# A nanobody against a PIN domain protein, one mutation at a time

A tyrosine on one of the target's helices offers a binder both an aromatic ring and a hydroxyl group. It belongs to a site spanning helices and strands on a PIN domain-containing protein from Eubacteriales. All structures and outcomes described here are computed, and none is measured.

Target sequence: MRVTVDTNVLISALGWNGAEAAVLEMVLDCSLDLCISTQILSEFYRVVQYPKLGFTDEEIDGFIGRLLPKAILLTPSKKINAVEADPDDDKIIECAVEGKSSYIITGDKHLLQLCEYEGIGILKASEFLQIISSNNKL

Starting nanobody: QVQLVESGGGLVQPGGSLRLSCVDSRSGVRLLLMNWYRQAPGKERELVAALFDDGVTYYADSVKGRFTISRDNAKNTVYLQMRDLKPEDTAVYYCNLLSDSDGIGGPWGQGTQVTVSS

Folding the sequences together gives this model.
Amino acid sequence: MRVTVDTNVLISALGWNGAEAAVLEMVLDCSLDLCISTQILSEFYRVVQYPKLGFTDEEIDGFIGRLLPKAILLTPSKKINAVEADPDDDKIIECAVEGKSSYIITGDKHLLQLCEYEGIGILKASEFLQIISSNNKL
Amino acid sequence: QVQLVESGGGLVQPGGSLRLSCVDSRSGVRLLLMNWYRQAPGKERELVAALFDDGVTYYADSVKGRFTISRDNAKNTVYLQMRDLKPEDTAVYYCNLLSDSDGIGGPWGQGTQVTVSS
Repeated sequence: MRVTVDTNVLISALGWNGAEAAVLEMVLDCSLDLCISTQILSEFYRVVQYPKLGFTDEEIDGFIGRLLPKAILLTPSKKINAVEADPDDDKIIECAVEGKSSYIITGDKHLLQLCEYEGIGILKASEFLQIISSNNKL
Repeated sequence: QVQLVESGGGLVQPGGSLRLSCVDSRSGVRLLLMNWYRQAPGKERELVAALFDDGVTYYADSVKGRFTISRDNAKNTVYLQMRDLKPEDTAVYYCNLLSDSDGIGGPWGQGTQVTVSS
């Protein structure tokens, strides 16, 4: 199963022990495939270095060094105009479409309001974990 | 089809320097992410350095301050300048170049051996 995550999900997974971290642990143990574009990766690496977030270089670079070798790297070529309120959210959809992701995992309300795009489910990390738990029971 | 050719490896003493080259034979592509990986015998492949098209760079902790990634667009070449080489740097080095036309992933080179030994 392939998923796409936004920048804030990556930051949350690095910094906090919550649902976002649980999703990324599935990527690191190879039970879940992550599609990430060069645009999303570049934005994450810039933002995560902001001093107000308080991450050390060792934490950031350790996360990158573990994640990238296991991620499916993408360079999406198709432009998508799906989010009127924030065109930057279209980058997340572009990555998910190019990667053929089953889900987009995000906390962004504009993306979540779409509910889905071309068969790609859009949901929070906690909701994704609930779906995976329910499917394993079935 | 499209091939990347790594070169510049070899045997070097500790403290020495090498510059690796990765020549991209594709024409008309714009590189968006340029990676160098390495793999030592019996170890997993690891990311050593990355260069984004906006100039942002990543370096593994083990090589920070010693290695520099760069590109020369006129030559379609990506470089890894390695200084102050250590025995722990001994590995096969691979380039991976993602262009605006690749979609998923990009081509890999065949690798170039770097051996650091006294």

Residues are numbered sequentially along each chain, without an antibody numbering scheme. At the start, the binder's CDR2 loop covers the target helix bearing that tyrosine, Tyr45, while CDR3 runs alongside target residues 73 to 75. Each step mutates the working design, meaning the best so far.

## Step 1: I104E

The binder's Ile104, in CDR3, packs against target Leu74 and Glu98. When I104E is introduced, predicted binding improves, and the mutation is kept. The glutamate forms a salt bridge with target Arg2 and packs on Ile72 and Leu74. It probably suits this spot because its carbon stem covers the hydrophobic strand while its tip reaches a positive charge.

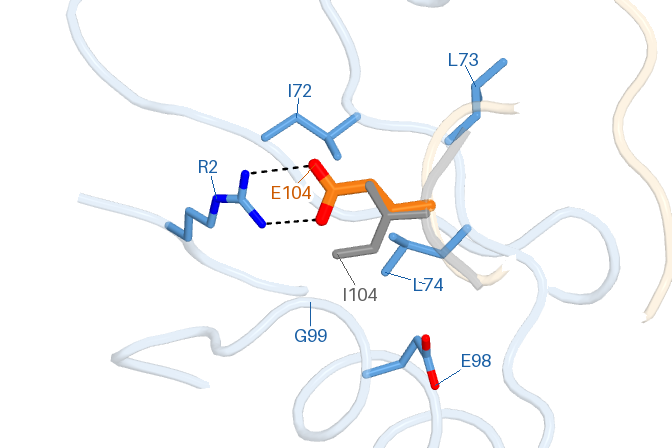
I104E near target Arg2, Ile72 and Leu74, with the old side chain gray, the new one orange and the target blue. Here and below, any dashes link polar atoms that lie close in one sampled model; the text follows the consensus of the predictions, so the two can differ.

## Step 2: V56I

In CDR2, Val56 rests on target Tyr45. Under V56I, modelled binding is better, so isoleucine joins the working design. It reaches target Arg46 as well, and the extra carbon likely covers more of the helix. Nearby, binder Tyr58 trades a hydrogen bond to the backbone of target Asp61 for packing on Gly65.

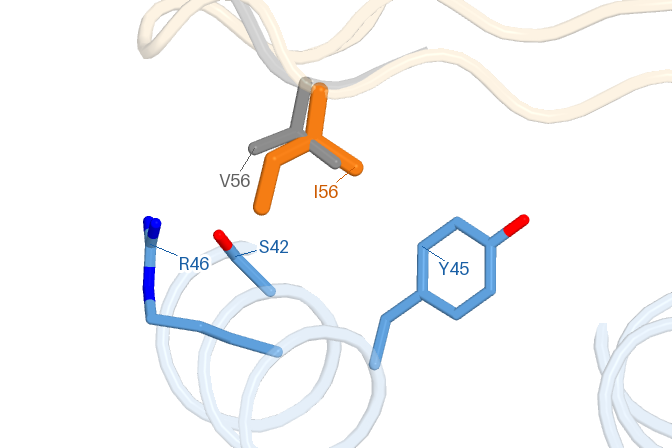
V56I beside target Tyr45 and Arg46.

## Step 3: G105N

Gly105 of CDR3 hydrogen-bonds to target Leu73, backbone to backbone. With G105N, predicted binding is essentially unaffected, and glycine stays. Asparagine keeps that bond and adds a side-chain bond to Leu73's backbone. Meanwhile binder Gly103 loses its bonds to target Thr75 and binder Asp102 gains one, so gains and losses may cancel.

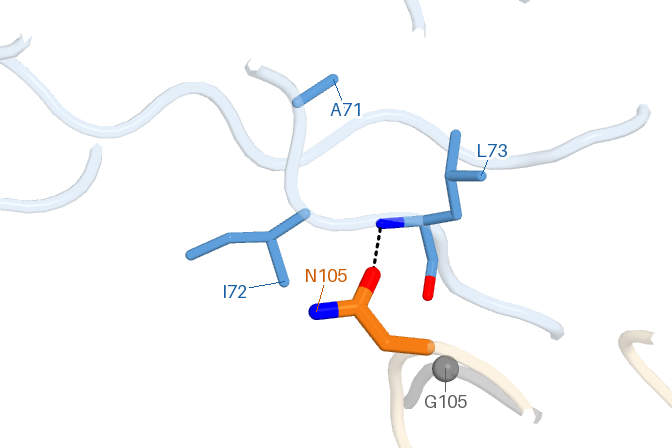
G105N beside target Ala71, Ile72 and Leu73.

## Step 4: E104I

Binder Glu104 pairs with target Arg2 and lies over Ile72 and Leu74. With E104I in place, the binder is predicted to underperform the working design. The restored isoleucine touches only Leu74, which supports the idea that the salt bridge and wider packing explain step 1.

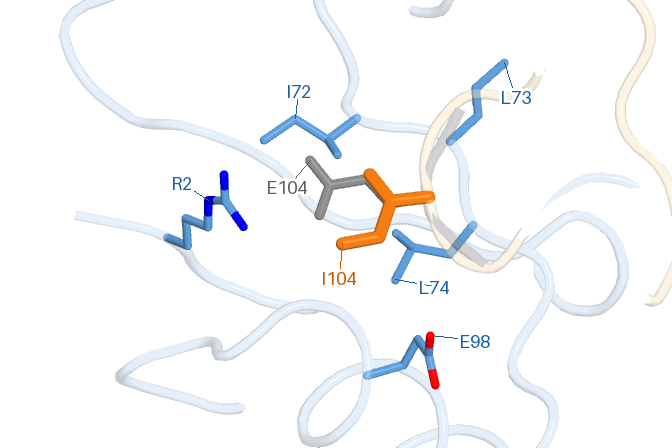
E104I near target Arg2, Ile72 and Leu74.

## Step 5: E104K

E104K reverses the charge of the same binder residue, the partner of target Arg2. Carrying it, the modelled complex appears far less stable than the working design. Lysine loses the packing and sits close to Arg2, probably turning attraction into repulsion.

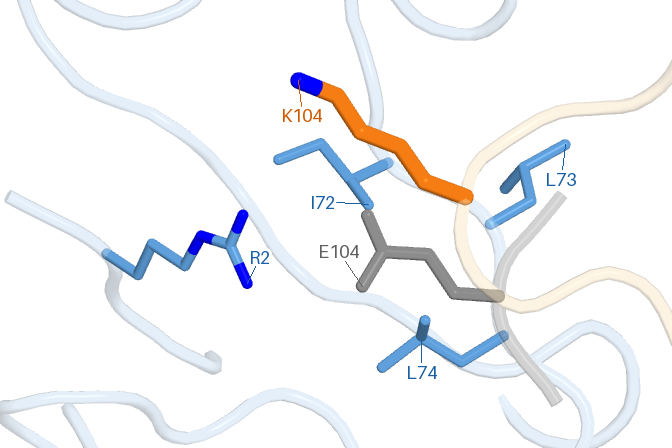
E104K near target Arg2 and Leu74.

## Step 6: G105E

Binder Gly105 meets target Leu73 through its backbone alone. When G105E is introduced, predicted binding is greatly weakened. The backbone bond survives, and modest shifts around binder Tyr58 hardly explain the drop. Since neutral asparagine is tolerated, the cost may lie in a longer, charged side chain with no partner.

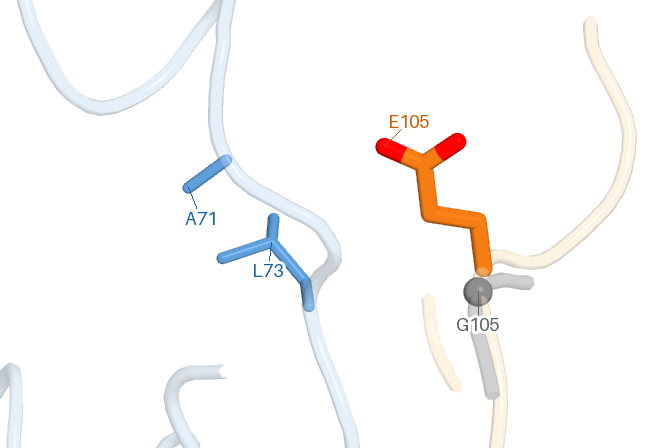
G105E beside target Ala71 and Leu73.

## Step 7: D100G

Asp100 in CDR3 only grazes target Thr75 and Ser77. Under D100G, computed binding is much worse. Glycine is just as peripheral, but binder Gly103 loses its backbone bonds to Thr75. Aspartate may help hold the loop in shape, whereas glycine allows it many conformations.

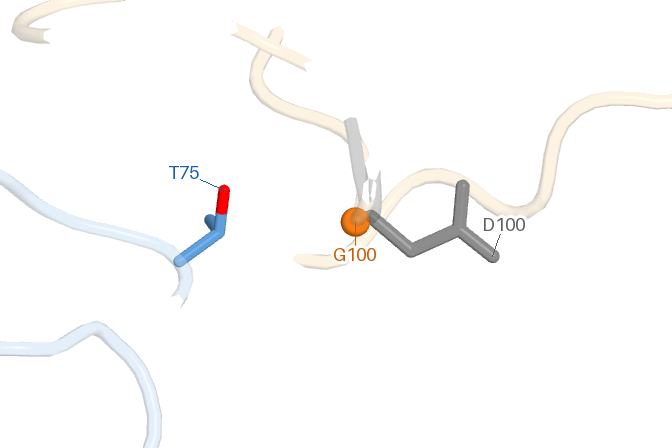
D100G near target Thr75.

## Step 8: L32F

In the working design, Leu32 of CDR1 packs on target Thr38 and Thr75. With L32F, predicted binding suffers badly. The variant has no reliable docked position, so its contacts cannot be read. A rigid ring may be too bulky between the threonines.

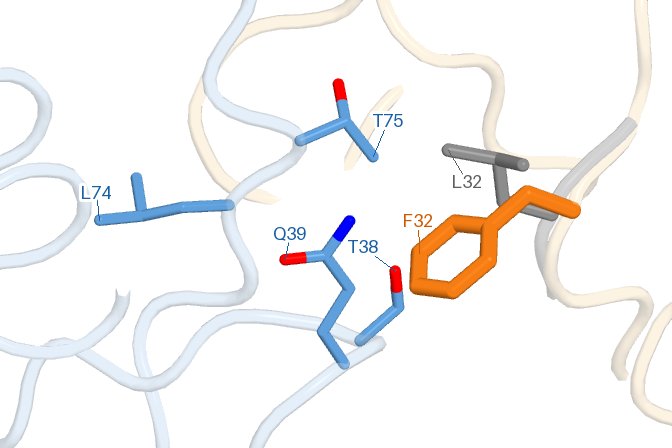
L32F, laid onto the earlier design's pose, near target Thr38 and Thr75.

## Step 9: F52L

Phe52 of CDR2 lies against Leu41 and Ser42 on the target helix. With F52L in place, the binder is predicted to fall far short of the working design. No convincing complex emerges. Leucine is hydrophobic too, which suggests that the ring's size or flat shape matters.

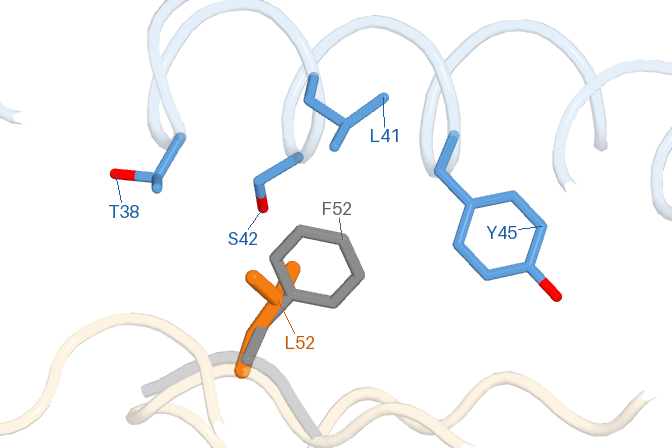
F52L, laid onto the earlier design's pose, near target Leu41, Ser42 and Tyr45.

## Step 10: D102R

Asp102 in CDR3 makes only glancing contact with target Thr75. Carrying D102R, the modelled complex appears much less stable. Arginine packs on target Ser77 and hydrogen-bonds to it, but binder Thr57 loses its backbone bond to target Tyr45, and binder Leu98 shifts from target Thr75 toward Thr38 and Leu74. The new contacts may come at the price of a disturbed fit elsewhere.

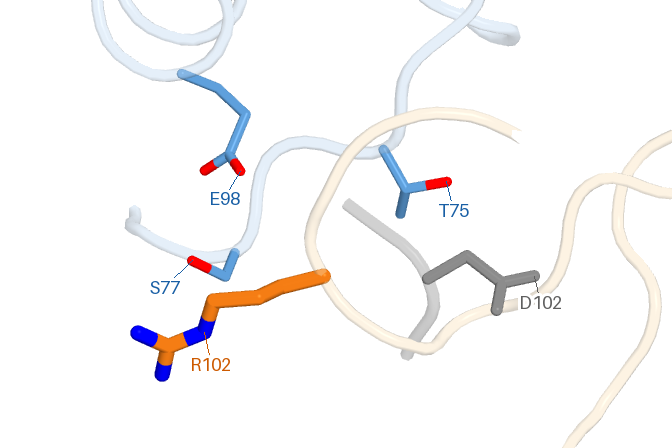
D102R near target Thr75, Ser77 and Glu98.

## Step 11: L98I

Leu98 of CDR3 packs on target Leu73 and Thr75. When L98I is introduced, predicted binding improves, and the mutation is carried forward. Isoleucine keeps only the Leu73 contact, while binder Leu47, in the framework, gains packing on target Pro69. Branching closer to the backbone may let the binder settle more snugly, though the contacts leave the cause uncertain.

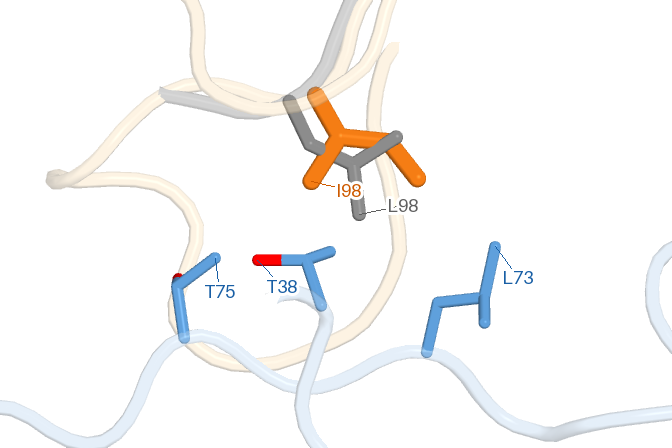
L98I among target Thr38, Leu73 and Thr75.

## Step 12: G103T

Gly103 of CDR3 hydrogen-bonds to target Thr75 through its backbone. Under G103T, predicted binding is worse. Threonine merely brushes the target, and both it and binder Ser99 lack the earlier bonds to Thr75, although binder Asp102 gains one. A branched residue probably cannot adopt the backbone shape that glycine takes here.

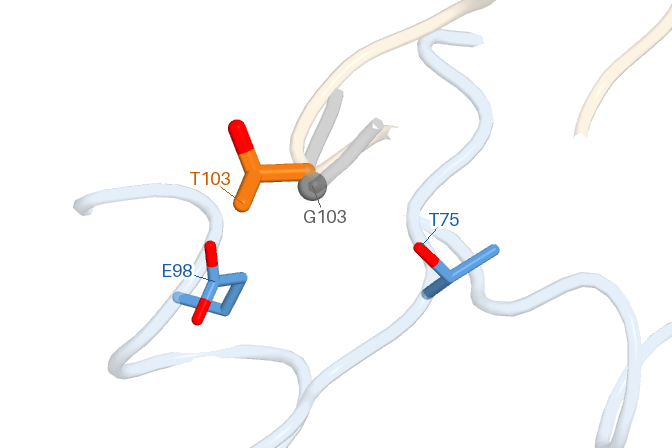
G103T near target Thr75 and Glu98.

## Step 13: F52S

Binder Phe52 now packs on target Tyr45 as well as Leu41 and Ser42. With F52S, predicted binding suffers severely. The variant cannot be placed with confidence, plausibly because a small polar residue leaves this patch uncovered.

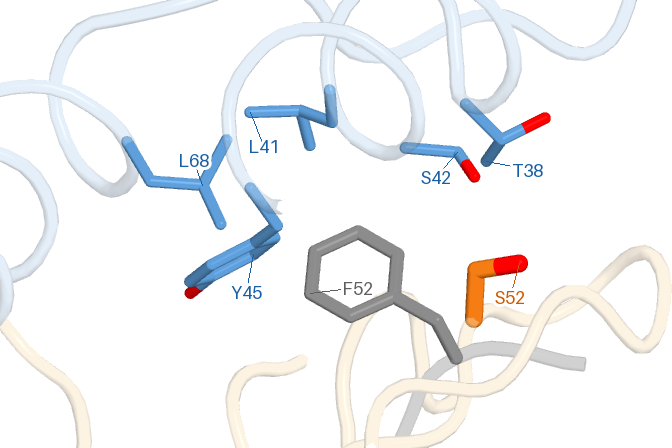
F52S near target Leu41, Ser42 and Tyr45.

## Step 14: D102S

Binder Asp102 still sits at the margin, by target Thr75. With D102S in place, the binder is predicted to underperform the working design. Serine is equally marginal, but binder Gly103 loses its bonds to Thr75 and binder Leu47 leaves target Pro69. Together with the arginine result, this suggests that aspartate indirectly supports the loop's placement.

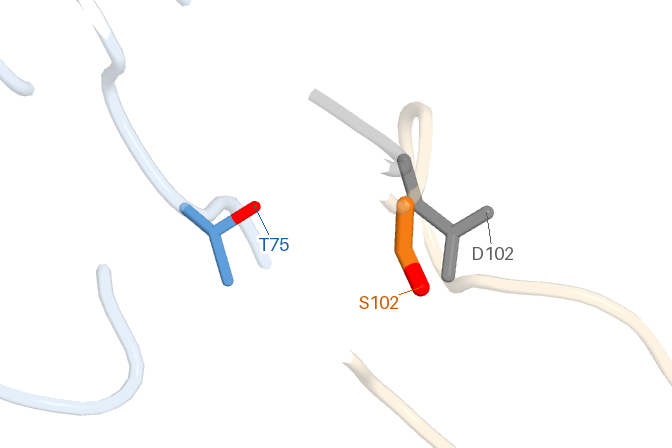
D102S near target Thr75.

## Step 15: L33V

Leu33 of CDR1 rests on target Thr38. Carrying L33V, the complex is predicted to be far less stable. Its geometry is too uncertain to interpret, but the shorter valine may fail to reach the target and leave a gap.

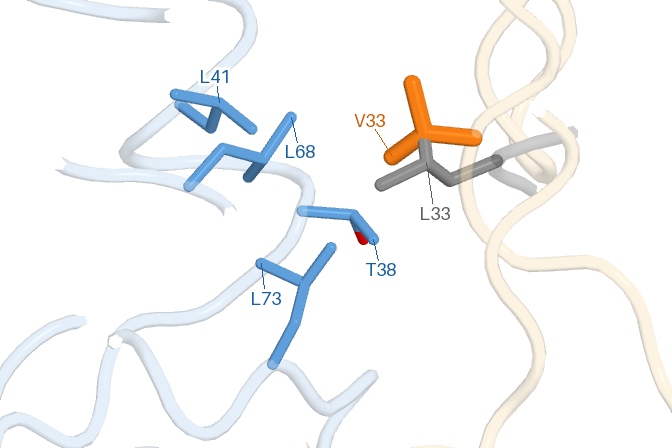
L33V near target Thr38, Leu41 and Leu73.

## Step 16: F52I

Binder Phe52 covers target Leu41, Ser42 and Tyr45. When F52I is introduced, predicted binding is sharply weakened. As with leucine and serine, no dependable pose results. All of these replacements are smaller and non-aromatic, so the broad ring is the likely requirement.

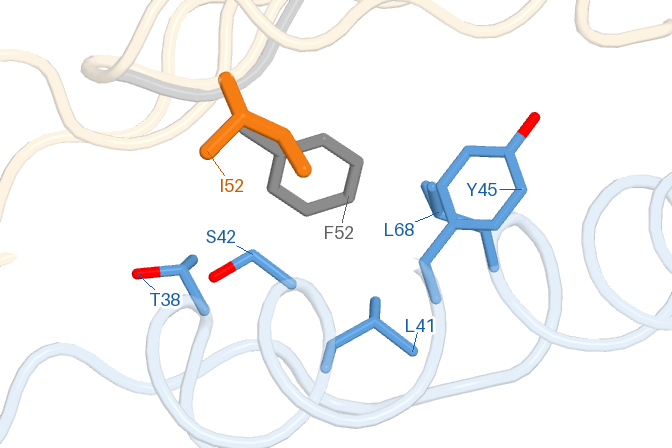
F52I, laid onto the earlier design's pose, near target Leu41, Ser42 and Tyr45.

## Step 17: I56V

Binder Ile56 spans target Tyr45 and Arg46. Under I56V, computed binding is worse. Valine loses Arg46, and binder Leu47 loses target Pro69, although binder Asp54 gains a hydrogen bond to target Ser42. The reversal agrees with step 2: the extra reach seems to help.

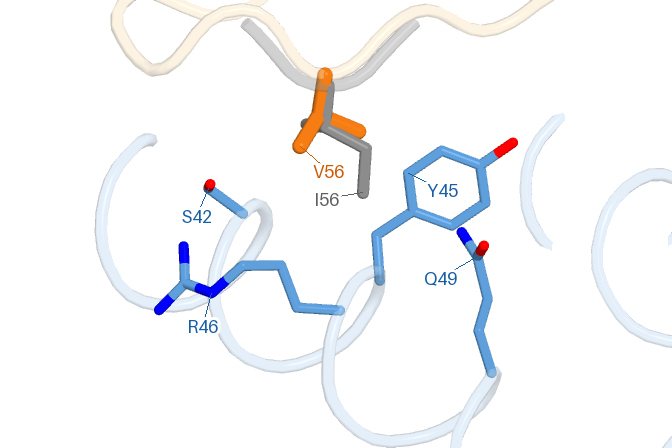
I56V beside target Tyr45 and Arg46.

## Step 18: E104L

Binder Glu104 combines its salt bridge to target Arg2 with packing on Ile72 and Leu74. With E104L, predicted binding suffers greatly. Leucine keeps the packing but loses the salt bridge, and a new one between binder Glu44 and target Lys70 does not make up for it. This points to the charge as glutamate's main contribution, though the contacts do not explain why leucine fares worse than isoleucine.

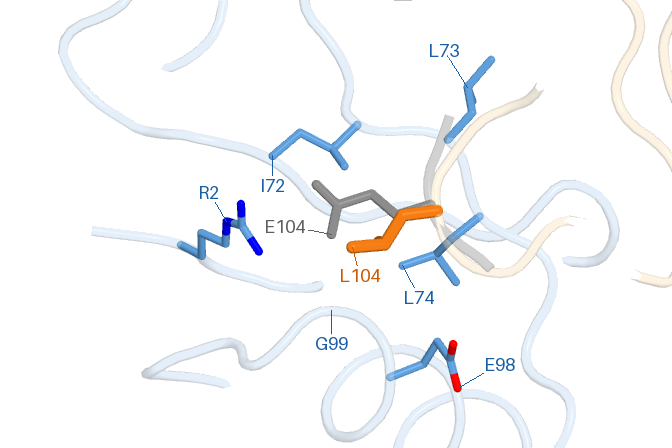
E104L near target Arg2, Ile72 and Leu74.

## What this target wants from a binder

The best design carries V56I/L98I/I104E and is predicted to bind far better than the starting nanobody.

Final sequence: QVQLVESGGGLVQPGGSLRLSCVDSRSGVRLLLMNWYRQAPGKERELVAALFDDGITYYADSVKGRFTISRDNAKNTVYLQMRDLKPEDTAVYYCNLISDSDGEGGPWGQGTQVTVSS

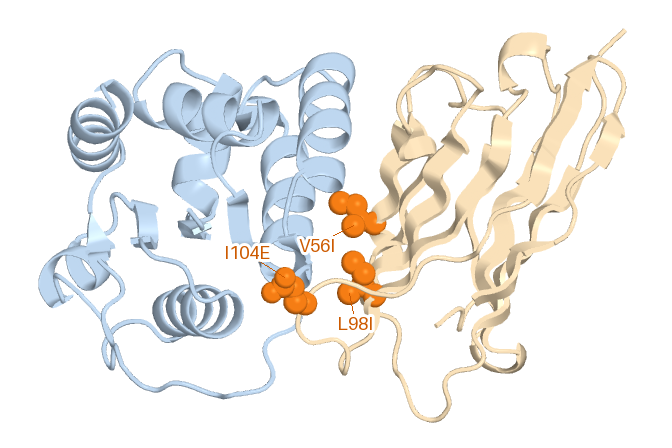
The whole final complex, with the target pale blue, the binder pale orange and the side chains that differ from the start as orange spheres.

On the helical side, the predictions favor close hydrophobic coverage: an aromatic ring at binder position 52 over target Leu41, Ser42 and Tyr45, isoleucine at 56 reaching Arg46, and leucines at 32 and 33 by Thr75 and Thr38. Binder Tyr58 and Leu47 add packing, and binder Asp54 and Lys64 form salt bridges with target Arg46 and Asp61, though none of these is tested by mutation.

Along the strand, the predictions favor a negative charge at binder position 104 facing target Arg2, and isoleucine at 98 against Leu73. Glycines at 103 and 105 bond backbone to backbone with target Thr75 and Leu73, with asparagine tolerated at 105. The binder's aspartates at 100 and 102 appear worth keeping despite their slight contact.

The predictions argue against smaller side chains at binder positions 33, 52 and 56, a ring at 32, threonine at 103, glutamate at 105, and a positive or purely hydrophobic residue at 104.